The target is a heme-binding protein from Paenibacillus montanisoli.

Target sequence: MSLTLAKHLLAASVHKAVLMGLRCDIAIADEGGNMVAFYRMDQARAGDIEVSQNKAWSSVALKMPTSVIAQMAQPGGDAYGINTTNNGRVVILGGGIPLRSRNKVIGGVGVSGGTSAQDAEVADAAVQAFHYLASHAT

Starting binder sequence: MRLVYIEGYGFDPFNEDPDEGIMFDRDGRMFLLPRAEFRERVRAAGLDPDEVERAVEEERRALA

Predicted structure:
Amino acid sequence: MSLTLAKHLLAASVHKAVLMGLRCDIAIADEGGNMVAFYRMDQARAGDIEVSQNKAWSSVALKMPTSVIAQMAQPGGDAYGINTTNNGRVVILGGGIPLRSRNKVIGGVGVSGGTSAQDAEVADAAVQAFHYLASHAT
Amino acid sequence: MRLVYIEGYGFDPFNEDPDEGIMFDRDGRMFLLPRAEFRERVRAAGLDPDEVERAVEEERRALA
């Protein structure tokens, strides 16, 4: 994950959020779950800052979308209580998506500002931009 | 970061290659194009490519 690539992914999610009428916090993490880039849209809530960053981190650390983590964390699920691990850093809300290259997680995107479904749509715009750039960049 | 946003189209202020343009359509799809093709697509969208490029450059300078 380079800073230049992370900036393009941020732009994709910001544009999607604008189209949806949302004000989001958007985070891009590398393969270690470390922040590469972060963007707070004007008037995006401060309470969504750490949530977006932890969604990006969670998707990398667990190698799956945070919506899938949330499903597994339901009462009676195999991951019930996972959100209490890692000092509460694991987010069980949609909006975090791992970025995969050649079946390897190389980074993650995390979005917070709308509903969990809306956050996942804004994050998916970055995922689509990632795949587009990978197929057209040489 | 401030996205350059005109009539539902998005333009990436972080594009550092002067020979390429990045445009997001009204469905949120990204296009990375050689500058000539970028300008043609901007024109096809009913926008002035010179005005778009000036707006992108102004935003890029504000971020620098």

All structures and effects on binding are a prediction model's estimates, presumably reasonable but not measured.

Trial 1 applies F14D/G28I/M30V to the starting binder, the initial baseline, and predicted affinity is lower. The replacements put a charge in a loop and two β-branched side chains in the fourth strand. Neither design is placed reliably on the target, so contacts cannot explain the difference.

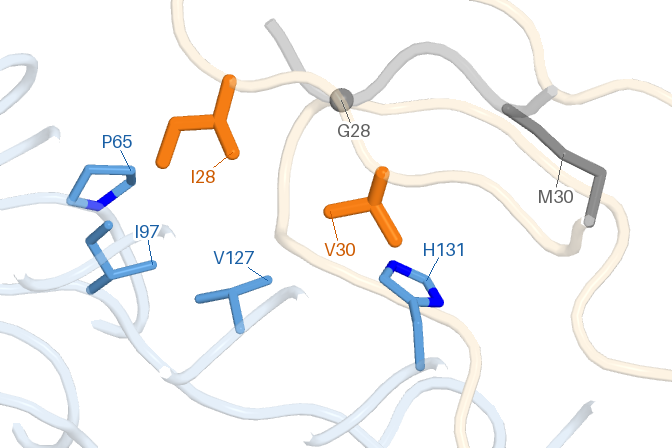
M30V and G28I with target Pro65, Ile97, Val127 and His131, the old binder laid onto the new pose; old side chains are gray, new ones orange and target residues blue. The close-ups each come from a single predicted structure, whose polar contacts are dashed; only those that persist from model to model count as bonds in the text.

Trial 2, M30L, also comes out behind in the prediction. Leucine keeps this fourth-strand position hydrophobic but is branched and less flexible than methionine. With no dependable pose before or after, the loss cannot be traced to an interaction.

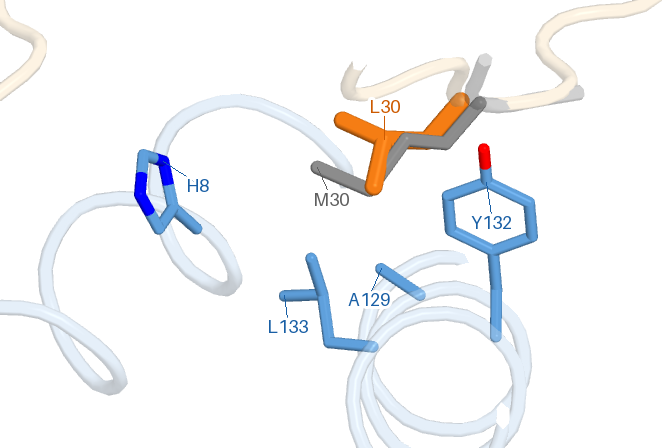
M30L with target His8, Ala129, Tyr132 and Leu133.

In trial 3, F14E/I22T/D25M, computed binding goes down. A loop aromatic becomes acidic, while the third strand trades an isoleucine for a polar residue and an aspartate for a hydrophobic one. The binding geometry remains uncertain, and the starting sequence stays the baseline.

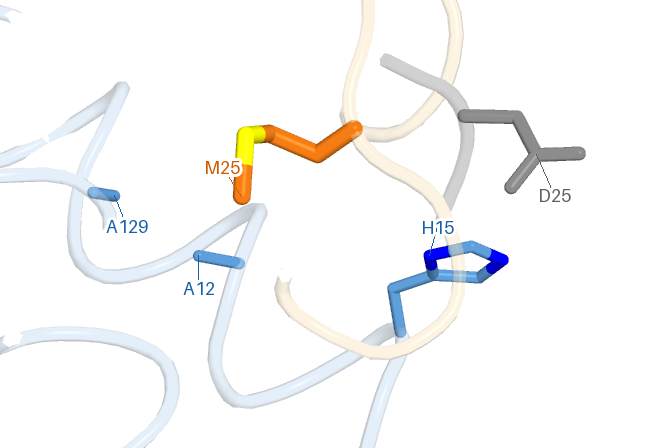
D25M with target Ala12, His15 and Ala129, the old binder superimposed on the new pose.

Trial 4 makes the replacement Y5M, and predicted affinity is far higher. The binder now takes up a defined position, with Met5 of its first strand resting against His15 and Val18 on a target helix. A slender, flexible side chain probably fits this surface more easily than the broad, rigid ring of tyrosine. The variant becomes the baseline.

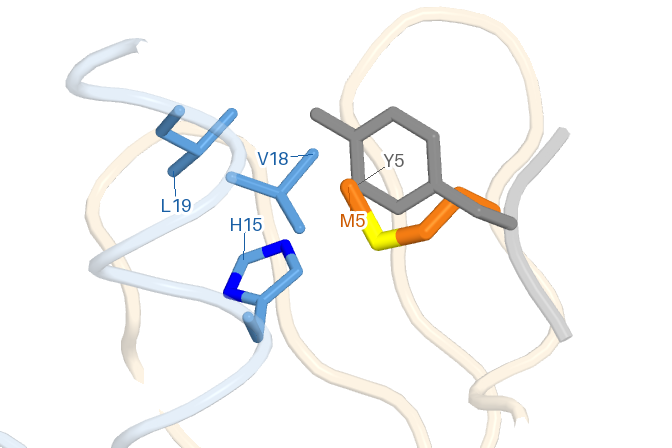
Y5M with target His15, Val18 and Leu19.

Trial 5, F31H, leaves computed binding about the same. Phenylalanine and histidine alike only graze target Tyr132 from the fourth strand, which may be why a smaller, more polar ring matters little here. The baseline keeps Phe31.

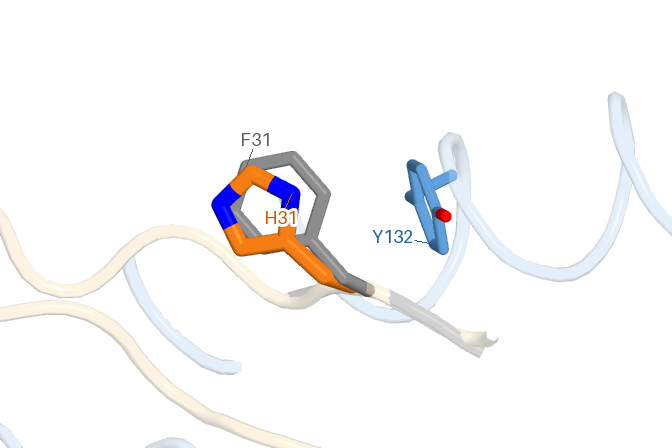
F31H with target Tyr132.

Trial 6, M30Q, is predicted to diminish binding sharply. In the baseline, binder Met30 lies against target Ala129, Tyr132 and Leu133; with glutamine, the model no longer settles on a pose. The two side chains have similar reach, so the likely difficulty is polarity: an amide would give up water to enter a largely hydrophobic patch.

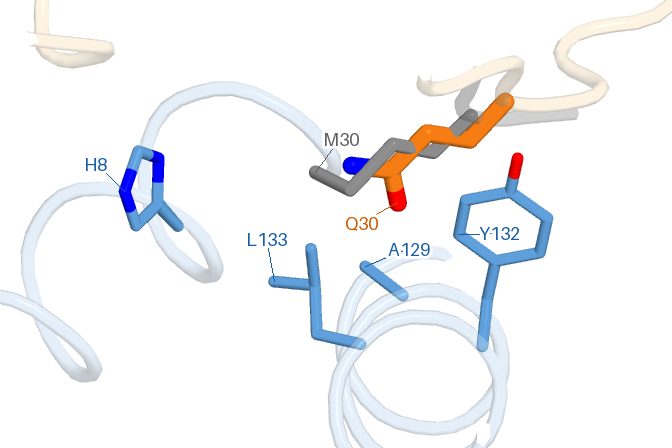
M30Q with target His8, Ala129, Tyr132 and Leu133.

With F14D alone, trial 7 comes out ahead in the prediction. Binder Phe14 leans on target Lys7 from a loop, whereas aspartate forms a salt bridge with that lysine. Elsewhere, binder Met30 gains contact with target His8, and binder Asp12 loses its hydrogen bond to the same histidine. Charge pairing plausibly contributes to the gain, and Asp14 is carried forward. The same replacement was part of trial 1, a reminder that a combination says little about any one member.

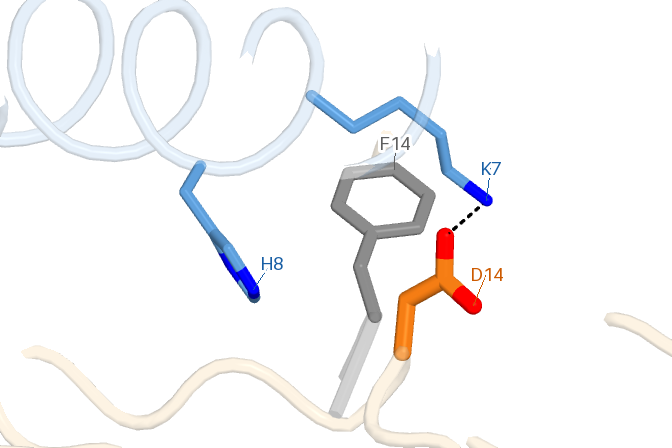
F14D with target Lys7 and His8.

Trial 8 repeats F31H on the new baseline, and this time predicted affinity is lower. Both rings still make only marginal contact with target Tyr132, so the contacts do not explain why a previously neutral replacement now carries a cost.

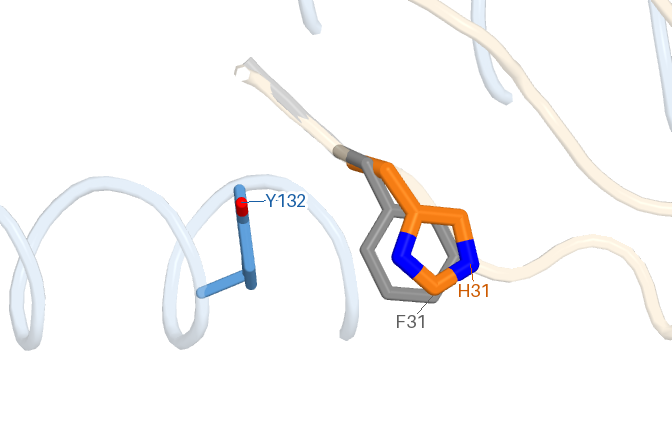
F31H with target Tyr132.

The F24L variant of trial 9 is much less likely to bind, by the model. Binder Phe24, in the third strand, covers target Ala11, Ala12 and His15, and with leucine no reliable pose is found. Alanines leave a low, open stretch on a helix, which a broad aromatic ring can presumably fill better than a smaller aliphatic group.

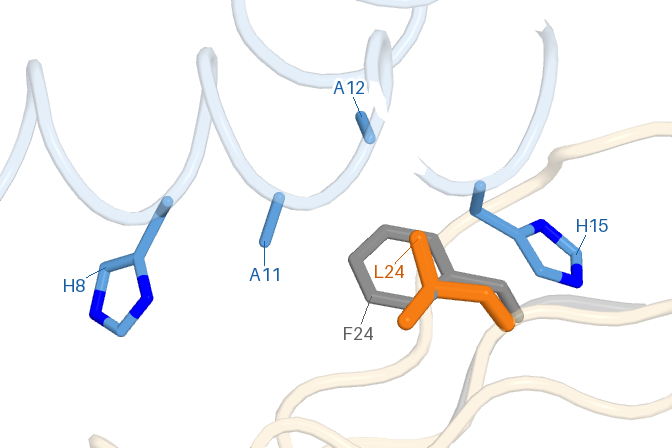
F24L with target His8, Ala11, Ala12 and His15.

In trial 10, D25E, computed binding goes down steeply. Binder Asp25, also in the third strand, only brushes target His15, yet lengthening it by a methylene group leaves the binder without a settled position. The charge is unchanged, and so faint a contact does not account for the loss.

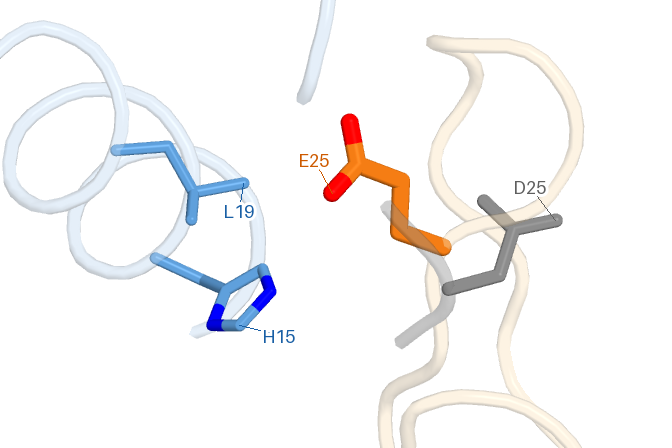
D25E with target His15 and Leu19.

Trial 11 tests M30V alone, which falls far behind in the prediction. Valine still reaches target Ala129 and Tyr132 but gives up methionine's contacts with His8 and Leu133. Binder Asp12 and Ile22 pick up interactions with target His8, while binder Met1 and Leu3 lose touch with target Leu10 and Ala11, respectively. Valine appears too short for this site; taken with the glutamine and leucine results, this suggests a need for a long, unbranched, nonpolar side chain.

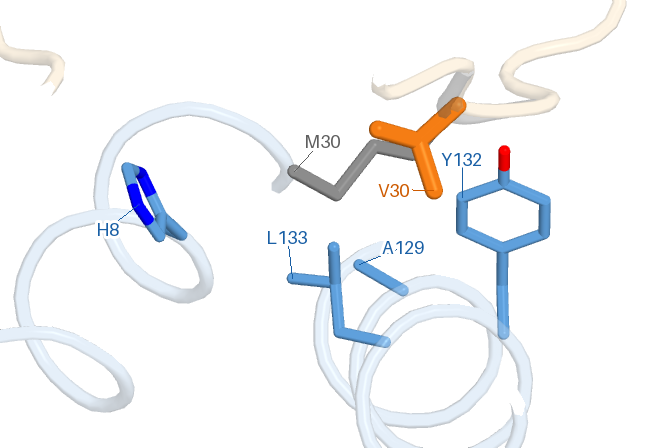
M30V with target His8, Ala129, Tyr132 and Leu133.

Trial 12 introduces G28Q, and predicted affinity is far lower. Binder Gly28, in the fourth strand, scarcely meets target His15, and the glutamine variant cannot be placed with confidence. There may be no room for a side chain here, or the backbone may need a conformation that glycine adopts most readily.

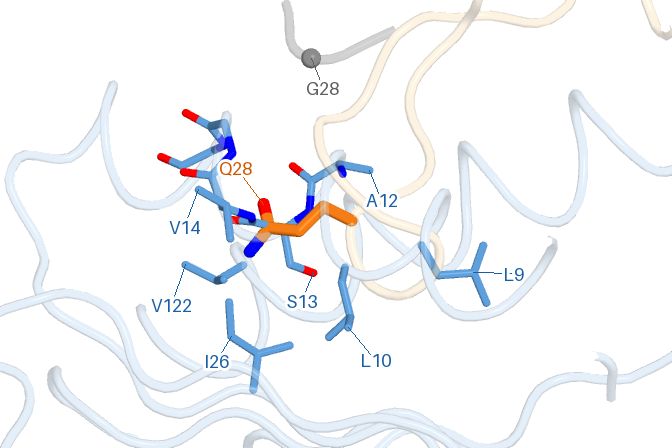
G28Q, the variant laid onto the earlier pose, with target Leu9, Leu10, Ala12, Ser13, Val14, His15, Lys16, Ile26 and Val122.

Y9L, in trial 13, is predicted to diminish binding greatly. This second-strand residue makes only glancing contact with target His15 as either tyrosine or leucine, so the interface offers no explanation. The ring might instead support the binder's own structure.

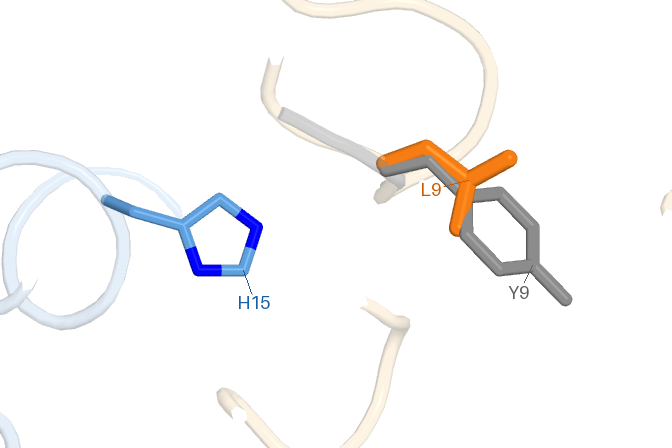
Y9L with target His15.

Trial 14 combines R2L/D14F/F31H, and computed binding goes up. Binder Arg2, in the N-terminal loop, has no consistent partner, whereas Leu2 nestles against target Leu10 and Tyr39. Position 14 trades its salt bridge for packing on target Lys7, and binder His31 remains at the fringe of target Tyr132. Binder Asp12 regains its hydrogen bond to target His8, while binder Met1 gives up packing on target Leu10 and Ala11 and a backbone hydrogen bond to Tyr39. The new hydrophobic contact at position 2 is an attractive explanation, but this trial cannot separate the replacements. All three enter the baseline.

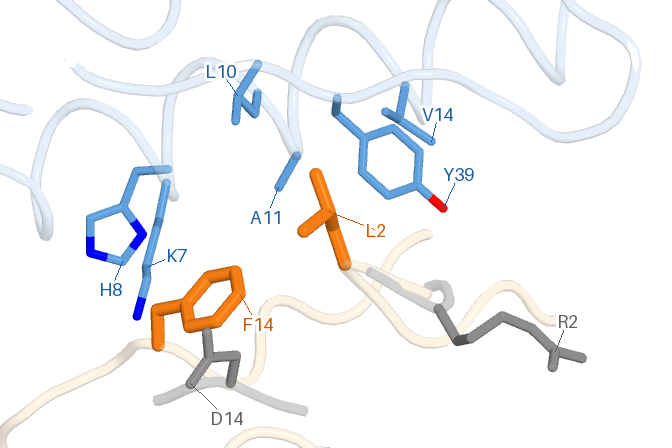
D14F and R2L with target Lys7, His8, Leu10, Ala11, Val14 and Tyr39.

Trial 15, M23I, comes out about level in the prediction. Neither side chain at this third-strand position keeps contact with the target, consistent with the way neighbors in a strand point to opposite faces: binder Phe24 is the one turned toward the helix. Binder Met30 gains contact with target His8 without evident benefit, and Met23 stays.

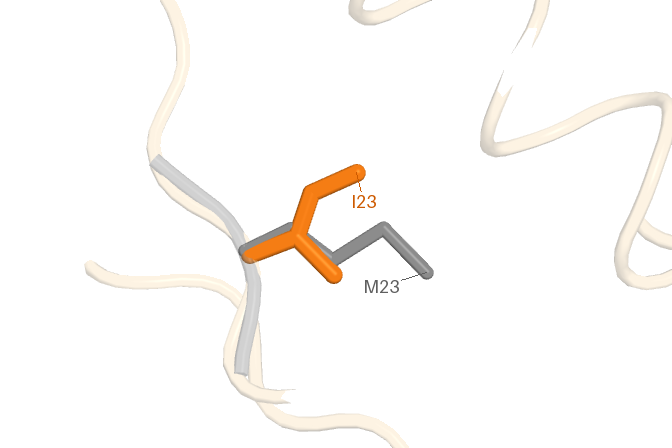
M23I, with no target residue near enough to be drawn.

In trial 16, G8N/D12T/F24L makes the design far less likely to bind, by the model. In the baseline, the backbone of binder Gly8, in a loop, hydrogen-bonds to target His15, binder Asp12 bonds to target His8, and binder Phe24 covers the helix alanines. The variant has no dependable pose. F24L could be enough to cause this, given trial 9, so the other replacements cannot be judged.

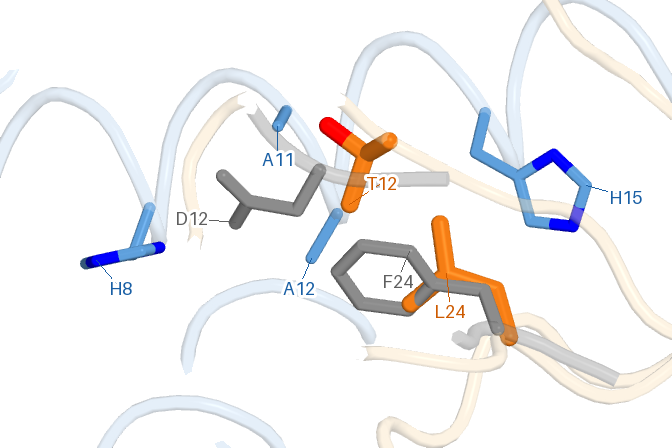
F24L and D12T with target His8, Ala11, Ala12 and His15.

Trial 17 makes the replacement F14L, and predicted affinity is much lower. Leucine still lies against target Lys7, and binder Gly10 even gains a backbone hydrogen bond to target His15, so the contacts do not explain the drop. One possibility is that lysine accepts either an opposite charge or a flat aromatic face, and leucine offers neither.

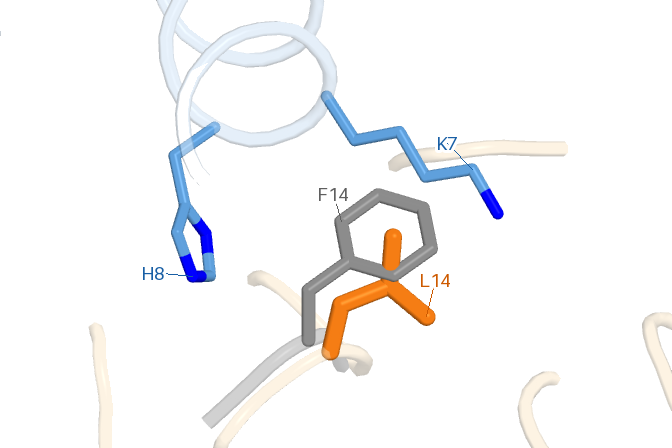
F14L with target Lys7 and His8.

Trial 18, D12S, is predicted to boost binding. This second-strand position loses its hydrogen bond to target His8, and serine only skims target Ala11. However, binder Phe14 now packs against Ala11 as well, and binder Met30 reaches His8. A small, uncharged residue may let these larger side chains settle closer, and it avoids the cost of partly desolvating a carboxylate. Ser12 joins the baseline.

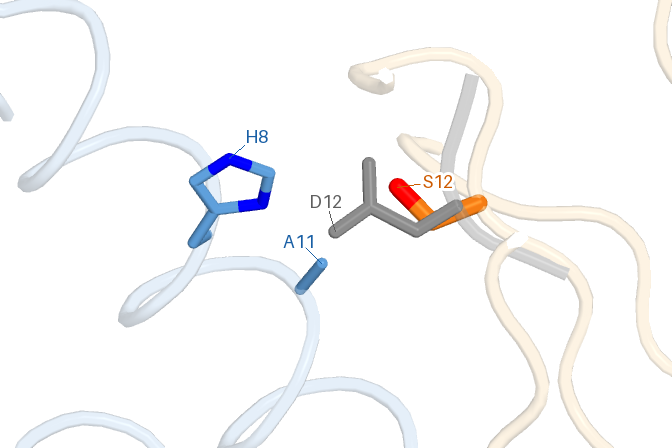
D12S with target His8 and Ala11.

Trial 19 restores the original arginine with L2R and comes out behind in the prediction. Leucine's packing against target Leu10 and Tyr39 gives way to a faint touch on Tyr39. Binder Met1 takes up contact with both residues, including a backbone hydrogen bond to Tyr39, but apparently does not compensate. This single replacement supports a contribution from Leu2 in trial 14, and the leucine is kept.

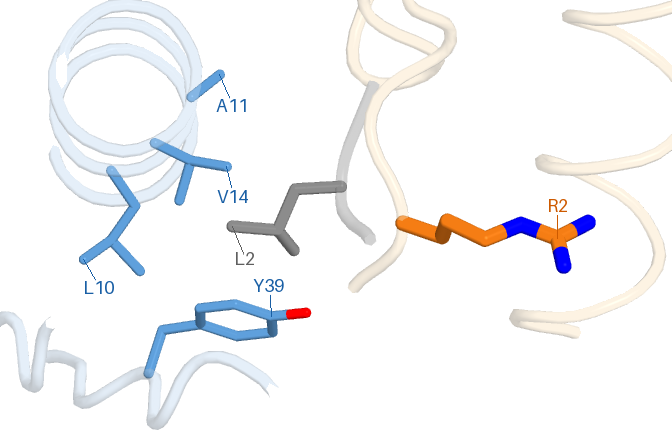
L2R with target Leu10, Ala11, Val14 and Tyr39.

The best design is that of trial 18, which differs from the start by R2L/Y5M/D12S/F31H. Its predicted affinity is far higher than that of the starting binder, and its interface is modelled with confidence.

Final binder sequence: MLLVMIEGYGFSPFNEDPDEGIMFDRDGRMHLLPRAEFRERVRAAGLDPDEVERAVEEERRALA

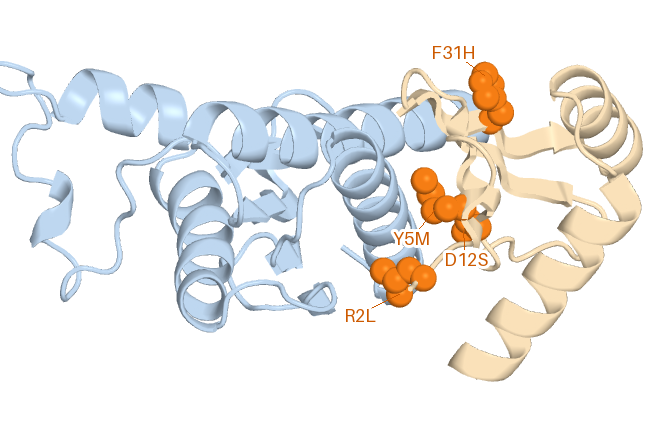
The final complex, with the target pale blue, the binder pale orange and side chains that differ from the start as orange spheres.

The predictions favor a binder that lays mostly nonpolar side chains along the target helix running through Thr4 to Val18 and extends onto the helical patch of Ala129, Tyr132 and Leu133. At the center, they call for a flexible methionine at binder position 5 against target His15 and Val18, an aromatic ring at 24 over target Ala11, Ala12 and His15, and a methionine at 30 to span from target His8 to that patch.

Around this center, they favor a hydrophobic residue at binder position 2 for target Leu10 and Tyr39, a small neutral one at 12, and phenylalanine or aspartate at 14 beside target Lys7. In the final model, binder Met1, Leu3 and Glu16 add packing along the helix, while the backbones of binder Gly8 and Leu32 hydrogen-bond to target His15 and Tyr132, respectively. Binder His31 is carried along with no evidence of a benefit of its own.

The changes to avoid, by the model, are a polar or branched residue at binder position 30, leucine in place of the rings at 9, 14 or 24, and a return to arginine at 2 or tyrosine at 5. Binder Tyr9, Asp25 and Gly28 are best left as they are: they hardly touch the target, yet the single replacement tried at each carries a large predicted cost.